Researcher: What is the target, and where does the binder sit?

Modeller: The target is RPABC3, a subunit shared by RNA polymerases I, II and III, from Cuscuta sect. Cleistogrammica. The binder, a 114-residue nanobody, sits across strands, loops and helices that mix acidic, basic and hydrophobic side chains. Every structure and binding outcome here is a prediction, not an experimental finding.

Researcher: The target sequence is: MSNIVFDETFKIVGIDVDGKIYDKVSRIDAKGEDGITDMVLDINSEIYPVFVNKLYRMVLSRTLDLGGSDNHPEGKTISLADKFEYIMHGLLYKVAEESSKVAVYISFGGLQLKLCSAPLNMSKFKLDQRLFLLLRKI

The starting nanobody, numbered sequentially rather than by an antibody scheme, is: QVQLVESGGGLVQAEGSLRLSCLVSGDVILIISMGWYRQAPGKQREFVARIQDSGITNYADSVRGRFTISKDNSKKTLYLQMGSLQPEDTAVYYCRLDSIDIYWGQGTQVTVSS

Computed backbone of the complex, before any changes:
């Protein structure tokens, strides 16, 4: 199985709706285009501003590399970092059941993610897993 | 160079069925998922269905129970079996491949008459 744990396109539906605590951090609320996934995510909005009603691809991956060898002439090293605009590395510290859905909680040095979706979409998450979060505008 | 070519669209009566195909050509390093989107005249493109490389599927509520997404890895082909078609399903249907980059096909027209 690939190192990609989650991949979804989100529409931003709110930014800082409960007020802003830090000038350089925004809390975004987003809805997955599948109609069932919800995301609440803290980002450094000074370096990566996002906008309501715009679409963003969010990937969670165990690694930034896609399987190339660093020193193998025939294997190109493909980095996810080269294709995404904003990257954070964090620790999955909580998995919870919420009615018919599963929620995961990841901390990226204090910036929080709550991601909630149907159990089949959440099957690759493990407690204490370290993950990269990658964002790009669509 | 990756290319997606849709086929199988056409005119069908309400309650009828169609099967769309999407052929993937070129060298794809990584397939995360493939899916179908559609765009009716004057509307924004909307999600229809997706299949992850693992086989996990997701459907828009408007098509759940009527449409089935599948793939044949040996033929590098994505399918959408559409049943119980209604005039509201009339749209151009696009194939999408989610790799490192996102690729789109050119679309195939589906028209459902009453």
């Amino acid at each position: 199985m690939s190192n990609i744990v989650f991949d979804e396109t989100f529409k931003i539906v709110g930014i800082d709706v409960d007020g802003k605590i830090y000038d350089k951090v925004s809390r975004i609320d987003a809805k997955g285009e599948d109609g069932i996934t919800d995301m609440v995510l803290d980002i450094n909005s000074e370096i990566y501003p996002v906008f309501v009603n715009k679409l963003y691809r969010m990937v969670l991956s165990r690694t930034l590399d896609l399987g190339g060898s660093d020193n193998h002439p025939e294997g190109k090293t493909i980095s996810l970092a080269d294709k995404f605009e904003y990257i954070m590395h964090g620790l999955l510290y909580k998995v919870a059941e919420e009615s018919s859905k599963v929620a995961v909680y990841i901390s990226f040095g204090g910036l929080q993610l709550k991601l909630c979706s149907a159990p089949l979409n959440m099957s690759k998450f493990k407690l204490d897993q370290r993950l990269f979060l990658l964002l790009r505008k669509i | 160079q990756v290319q997606l070519v849709e086929s199988g669209g056409g005119l069908v009566q309400a309650e009828g069925s169609l099967r769309l195909s999407c052929l993937v050509s070129g060298d794809v390093i990584l397939i995360i998922s493939m899916g179908w989107y559609r765009q009716a005249p004057g509307k924004q493109r909307e999600f229809v269905a997706r299949i992850q490389d693992s086989g996990i599927t997701n459907y828009a509520d408007s098509v759940r129970g009527r449409f089935t997404i599948s793939k044949d890895n040996s033929k590098k082909t994505l399918y959408l079996q559409m049943g119980s078609l209604q005039p509201e399903d009339t749209a151009v249907y696009y194939c999408r491949l989610d790799s490192i980059d996102i690729y789109w096909g050119q679309g195939t027209q589906v028209t459902v008459s009453s």

The first round is R50L. The binder's Arg50, in CDR2, forms a salt bridge with target Glu8. What happens?

Modeller: The calculation strongly disfavors it, and the nanobody can no longer be placed reliably. Leucine probably leaves an acidic patch without its positive partner.

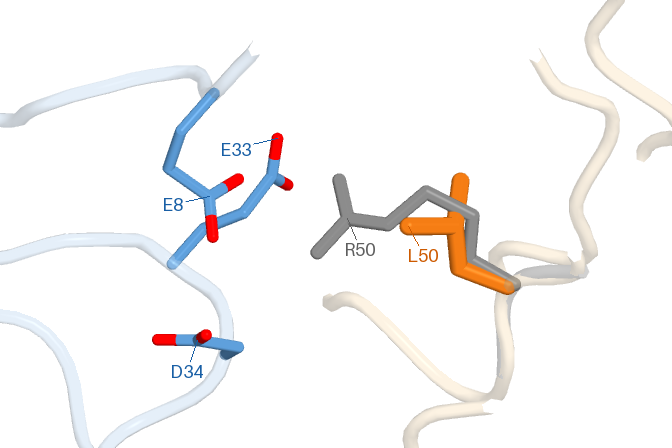
R50L overlaid on the earlier pose near Glu8, Glu33 and Asp34, with the old side chain gray, the new one orange and target residues blue. Dashes in these pictures mark polar contacts in a single prediction; the description keeps to bonds found in a majority of the models.

Researcher: What about I102L in CDR3, where isoleucine rests against target Arg57?

Modeller: That is a better predicted binder, and the change is kept. Leu102 retains Arg57 and also reaches target Ile138, so its different branching may fit this surface more comfortably.

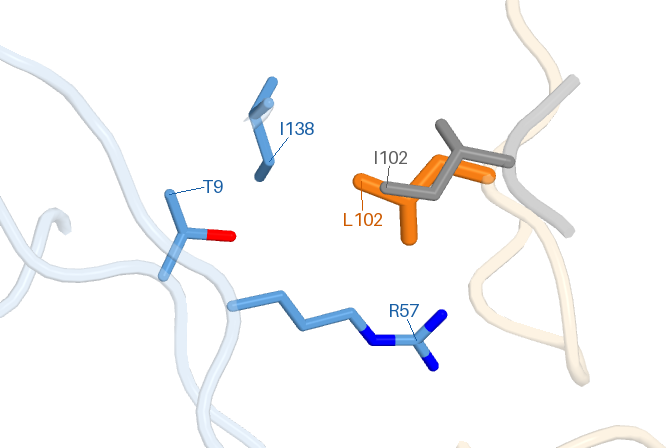
I102L beside target Thr9, Arg57 and Ile138.

Researcher: L30A+I32F alters CDR1, where Leu30 touches target Leu66, and Ile32 touches target Ile4 and Asp7.

Modeller: The pair gives a far poorer predicted binder, with no dependable placement. Alanine may lose useful packing, or phenylalanine may crowd the surface, but the effects cannot be separated.

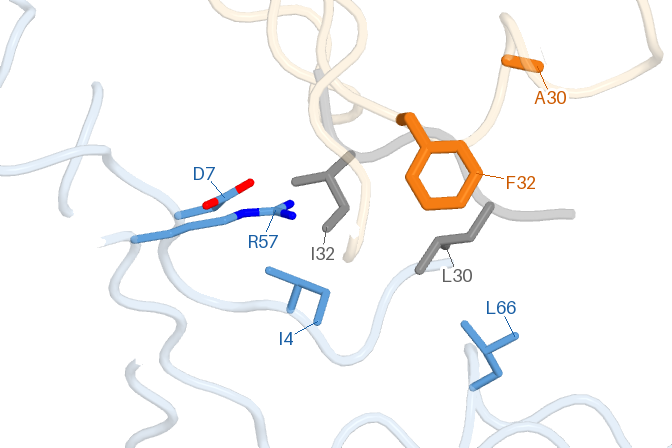
L30A+I32F overlaid on the earlier pose, with target Ile4, Asp7, Arg57 and Leu66.

Researcher: And D98T+I100T in CDR3? Asp98 lies near the target's similarly charged Asp7. Ile100 has a backbone hydrogen bond to target Arg57 and touches target Leu66 and Lys83.

Modeller: Predicted binding is about level with the best design so far, so neither is kept. Thr100 preserves those contacts, while Thr98 only grazes Asp7 and Arg57. Removing the repulsion may be insufficient, or the changes may offset each other.

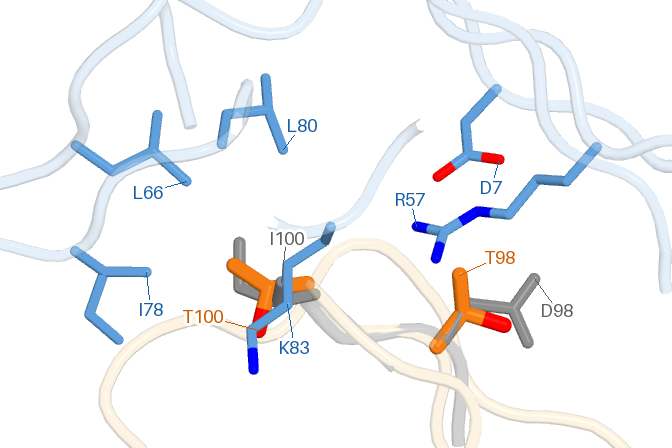
D98T+I100T among target Asp7, Arg57, Leu66 and Lys83.

Researcher: N58Q lengthens a CDR2 side chain that hydrogen-bonds to target Asn121. How does it fare?

Modeller: The calculation is essentially indifferent, and Asn58 stays. Glutamine keeps the bond and adds some packing against Asn121, suggesting that either amide serves.

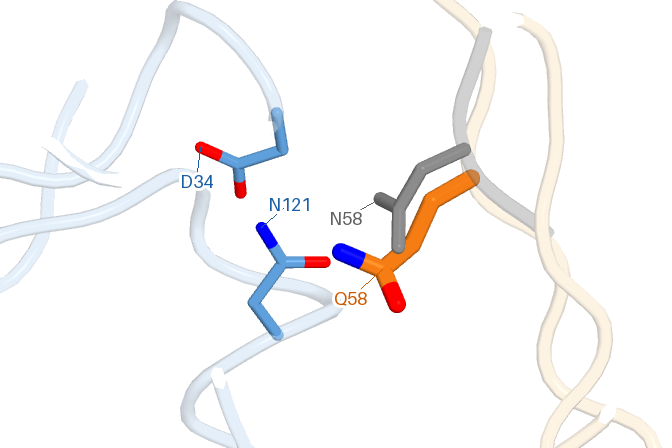
N58Q with target Asp34 and Asn121.

Researcher: What about S54D+I100P? Ser54 in CDR2 has no consistent target contact, while Ile100 still meets target Arg57, Leu66 and Lys83.

Modeller: This pair is favored by the calculation and carried forward. Asp54 forms a salt bridge with target Lys124, which also gains a hydrogen bond from binder Gln52. Pro100 lies against Lys83 and makes backbone hydrogen bonds to target Arg57 and Arg136. The charge pairing could help, as could a loop stiffened by proline, but neither change can be credited alone.

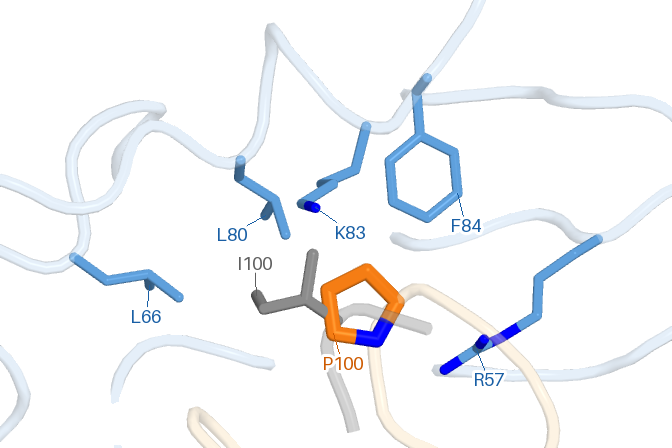
I100P with target Arg57, Leu66, Leu80, Lys83 and Phe84.

Researcher: D98N replaces the binder's acid near target Asp7 with an amide. What follows?

Modeller: It is a better predicted binder and becomes the best design so far. Asn98 hydrogen-bonds to Asp7, plausibly turning repulsion into attraction with little change in shape. Elsewhere, binder Arg50 gains a salt bridge to target Asp34, while binder Asp101 gains packing against target Lys83 and loses its bridge to target Arg136.

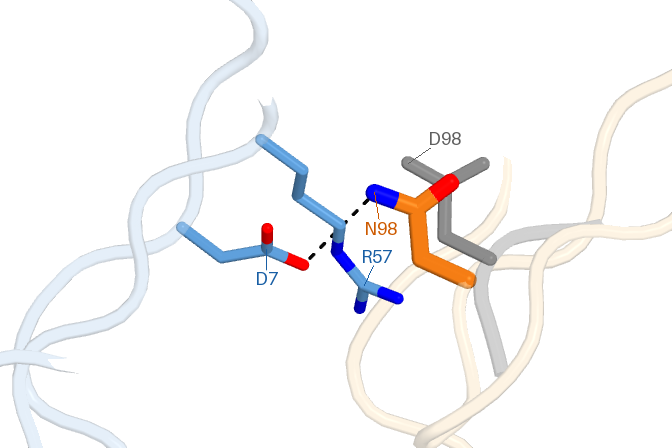
D98N beside target Asp7 and Arg57.

Researcher: I29D puts a charge in CDR1, where Ile29 lies against target Leu66 and Ile78.

Modeller: The prediction hardly moves, and the change is not adopted. Asp29 keeps only Ile78, and binder Ile56 loses contact with target Leu120. The contacts do not explain why those losses are tolerated.

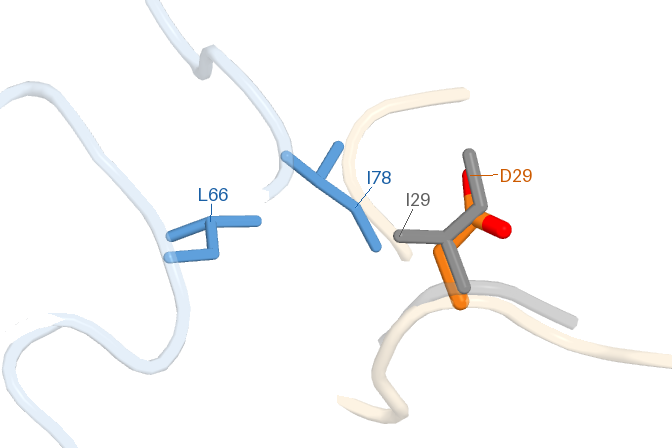
I29D near target Leu66 and Ile78.

Researcher: And I29V, shortening the same isoleucine beside those two residues?

Modeller: Predicted binding is again about the same, so Ile29 remains. Valine also touches only Ile78, which suggests that reaching Leu66 from here matters little.

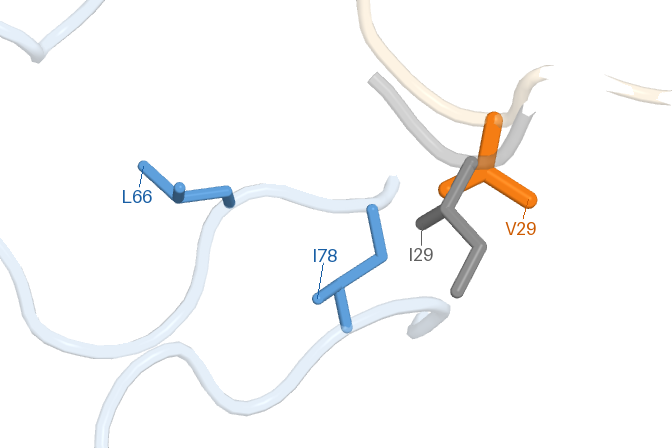
I29V near target Leu66 and Ile78.

Researcher: How about R50K+L102V? Binder Arg50 now bridges to target Glu8 and Asp34, and Leu102 contacts target Arg57.

Modeller: The calculation disfavors the pair. Lys50 keeps the Glu8 bridge and bonds to the backbone of target Asp7, but loses Asp34. Val102 still meets Arg57. Binder Arg96 gains a hydrogen bond to target Thr9 while coming near the positive Arg57. Lysine may span two acids less well than arginine, though the smaller valine could also contribute.

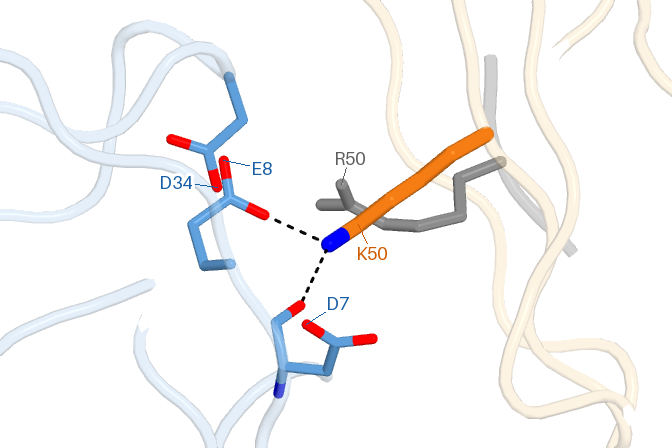
R50K with target Asp7, Glu8 and Asp34.

Researcher: N58K swaps the binder's hydrogen-bond partner for target Asn121 for a positive side chain. What is the result?

Modeller: There is no appreciable predicted difference, and Asn58 is retained. Lys58 leaves Asn121 to form salt bridges with target Glu8 and Asp34, while binder Arg50 trades Asp34 for target Glu33. The lysine seems to redistribute pairings in a patch that Arg50 already serves.

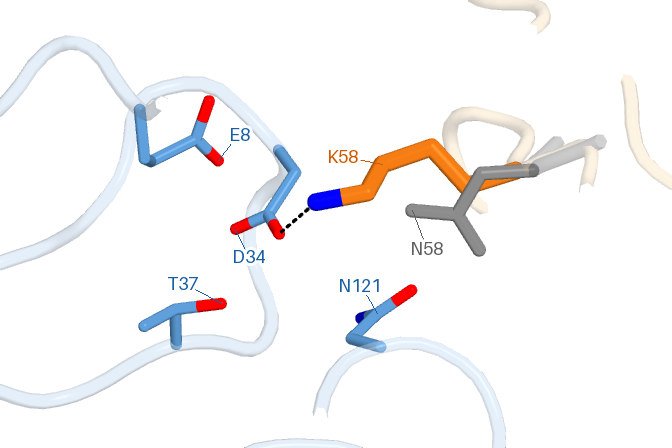
N58K among target Glu8, Asp34, Thr37 and Asn121.

Researcher: What does R96W do? Arg96, in CDR3, has a salt bridge with target Glu33.

Modeller: It makes a much poorer predicted binder, without a trustworthy bound arrangement. Lost charge pairing, the bulky ring or both could be responsible.

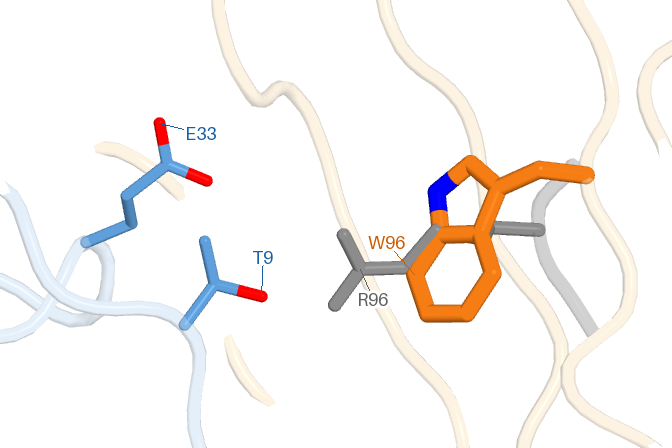
R96W overlaid on the earlier pose, with target Thr9 and Glu33.

Researcher: R50N puts a short, neutral amide in place of the arginine bridging target Glu8 and Asp34.

Modeller: That is disfavored by the calculation. Asn50 makes no lasting target contact. Together with the leucine result, this suggests that the position needs positive charge and reach.

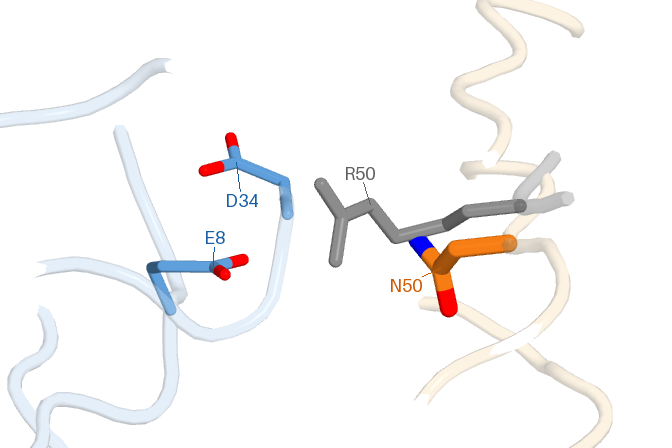
R50N beside target Glu8 and Asp34.

Researcher: And S33Q in CDR1, where serine only brushes target Asp7?

Modeller: It is a comparable predicted binder and is not carried forward. Gln33 settles against Asp7 and hydrogen-bonds to its backbone. The cost of ordering a longer side chain may cancel that gain.

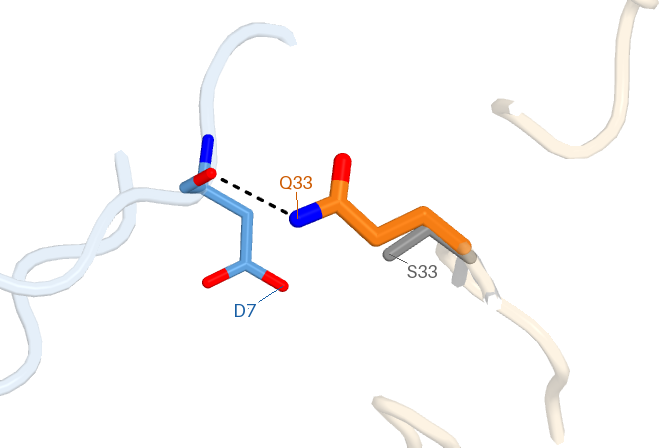
S33Q beside target Asp7.

Researcher: D101G removes a CDR3 side chain that lies against target Lys83 and forms a salt bridge with it. How does that compare?

Modeller: It is a poorer predicted binder than the best design so far. Gly101 makes only glancing contact with target Arg57 and Lys83. The missing bridge probably matters, and glycine may also loosen the loop.

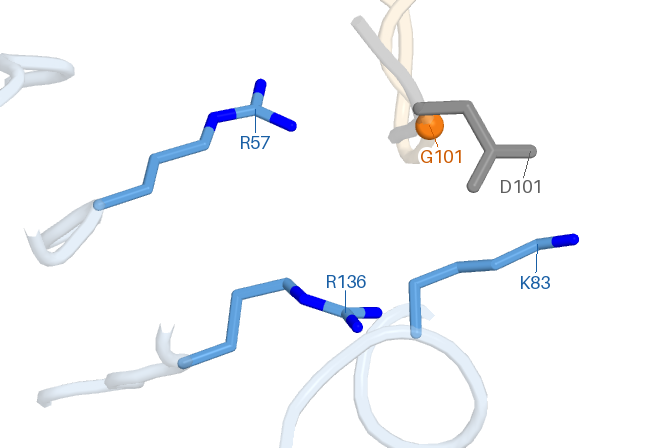
D101G with target Arg57, Lys83 and Arg136.

Researcher: What about N98L, at the binder asparagine that hydrogen-bonds to target Asp7?

Modeller: It is heavily disfavored by the calculation, and no reliable complex emerges. Leucine's side chain cannot donate a hydrogen bond, so it likely puts a nonpolar group against an unsatisfied acid.

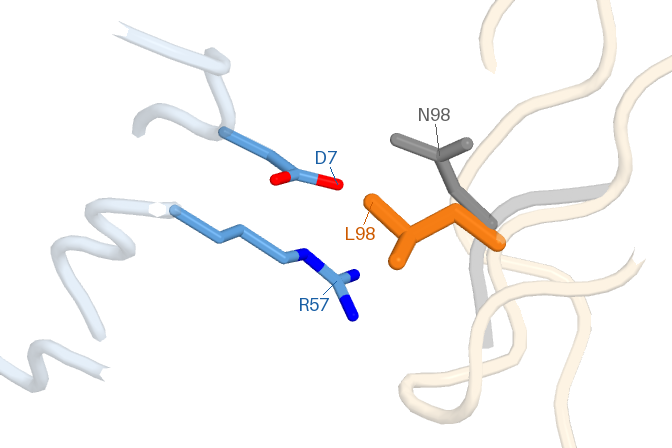
N98L overlaid on the earlier pose, with target Asp7 and Arg57.

Researcher: Which design is best overall?

Modeller: The one carrying S54D+D98N+I100P+I102L. It is a far better predicted binder than the start, and its interface is modelled with confidence.

Its sequence is: QVQLVESGGGLVQAEGSLRLSCLVSGDVILIISMGWYRQAPGKQREFVARIQDDGITNYADSVRGRFTISKDNSKKTLYLQMGSLQPEDTAVYYCRLNSPDLYWGQGTQVTVSS

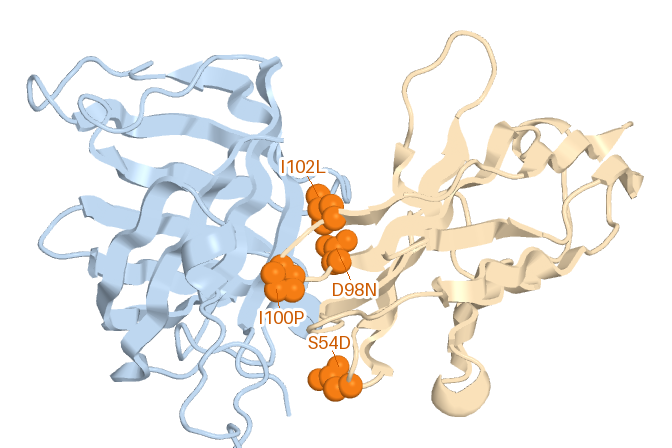
The final complex, with the target pale blue, the binder pale orange and the side chains that differ from the start as orange spheres.

Researcher: So what does this target want from a binder?

Modeller: The predictions favor matching charges patch by patch. Binder Arg50 and Arg96 serve the target's acidic Glu8, Glu33 and Asp34, while binder Asp101 pairs with target Lys83. Opposite target Asp7, they prefer a neutral hydrogen-bond donor, Asn98. They also favor Leu102 against target Arg57 and, as a pair, Asp54 facing target Lys124 with Pro100 in CDR3.

Binder positions 29, 33 and 58 tolerate the changes tried without predicted gain, even when contacts are added. The calculation argues against neutralizing either arginine, putting leucine at 98, removing the side chain at 101, or shrinking Leu30 while enlarging Ile32.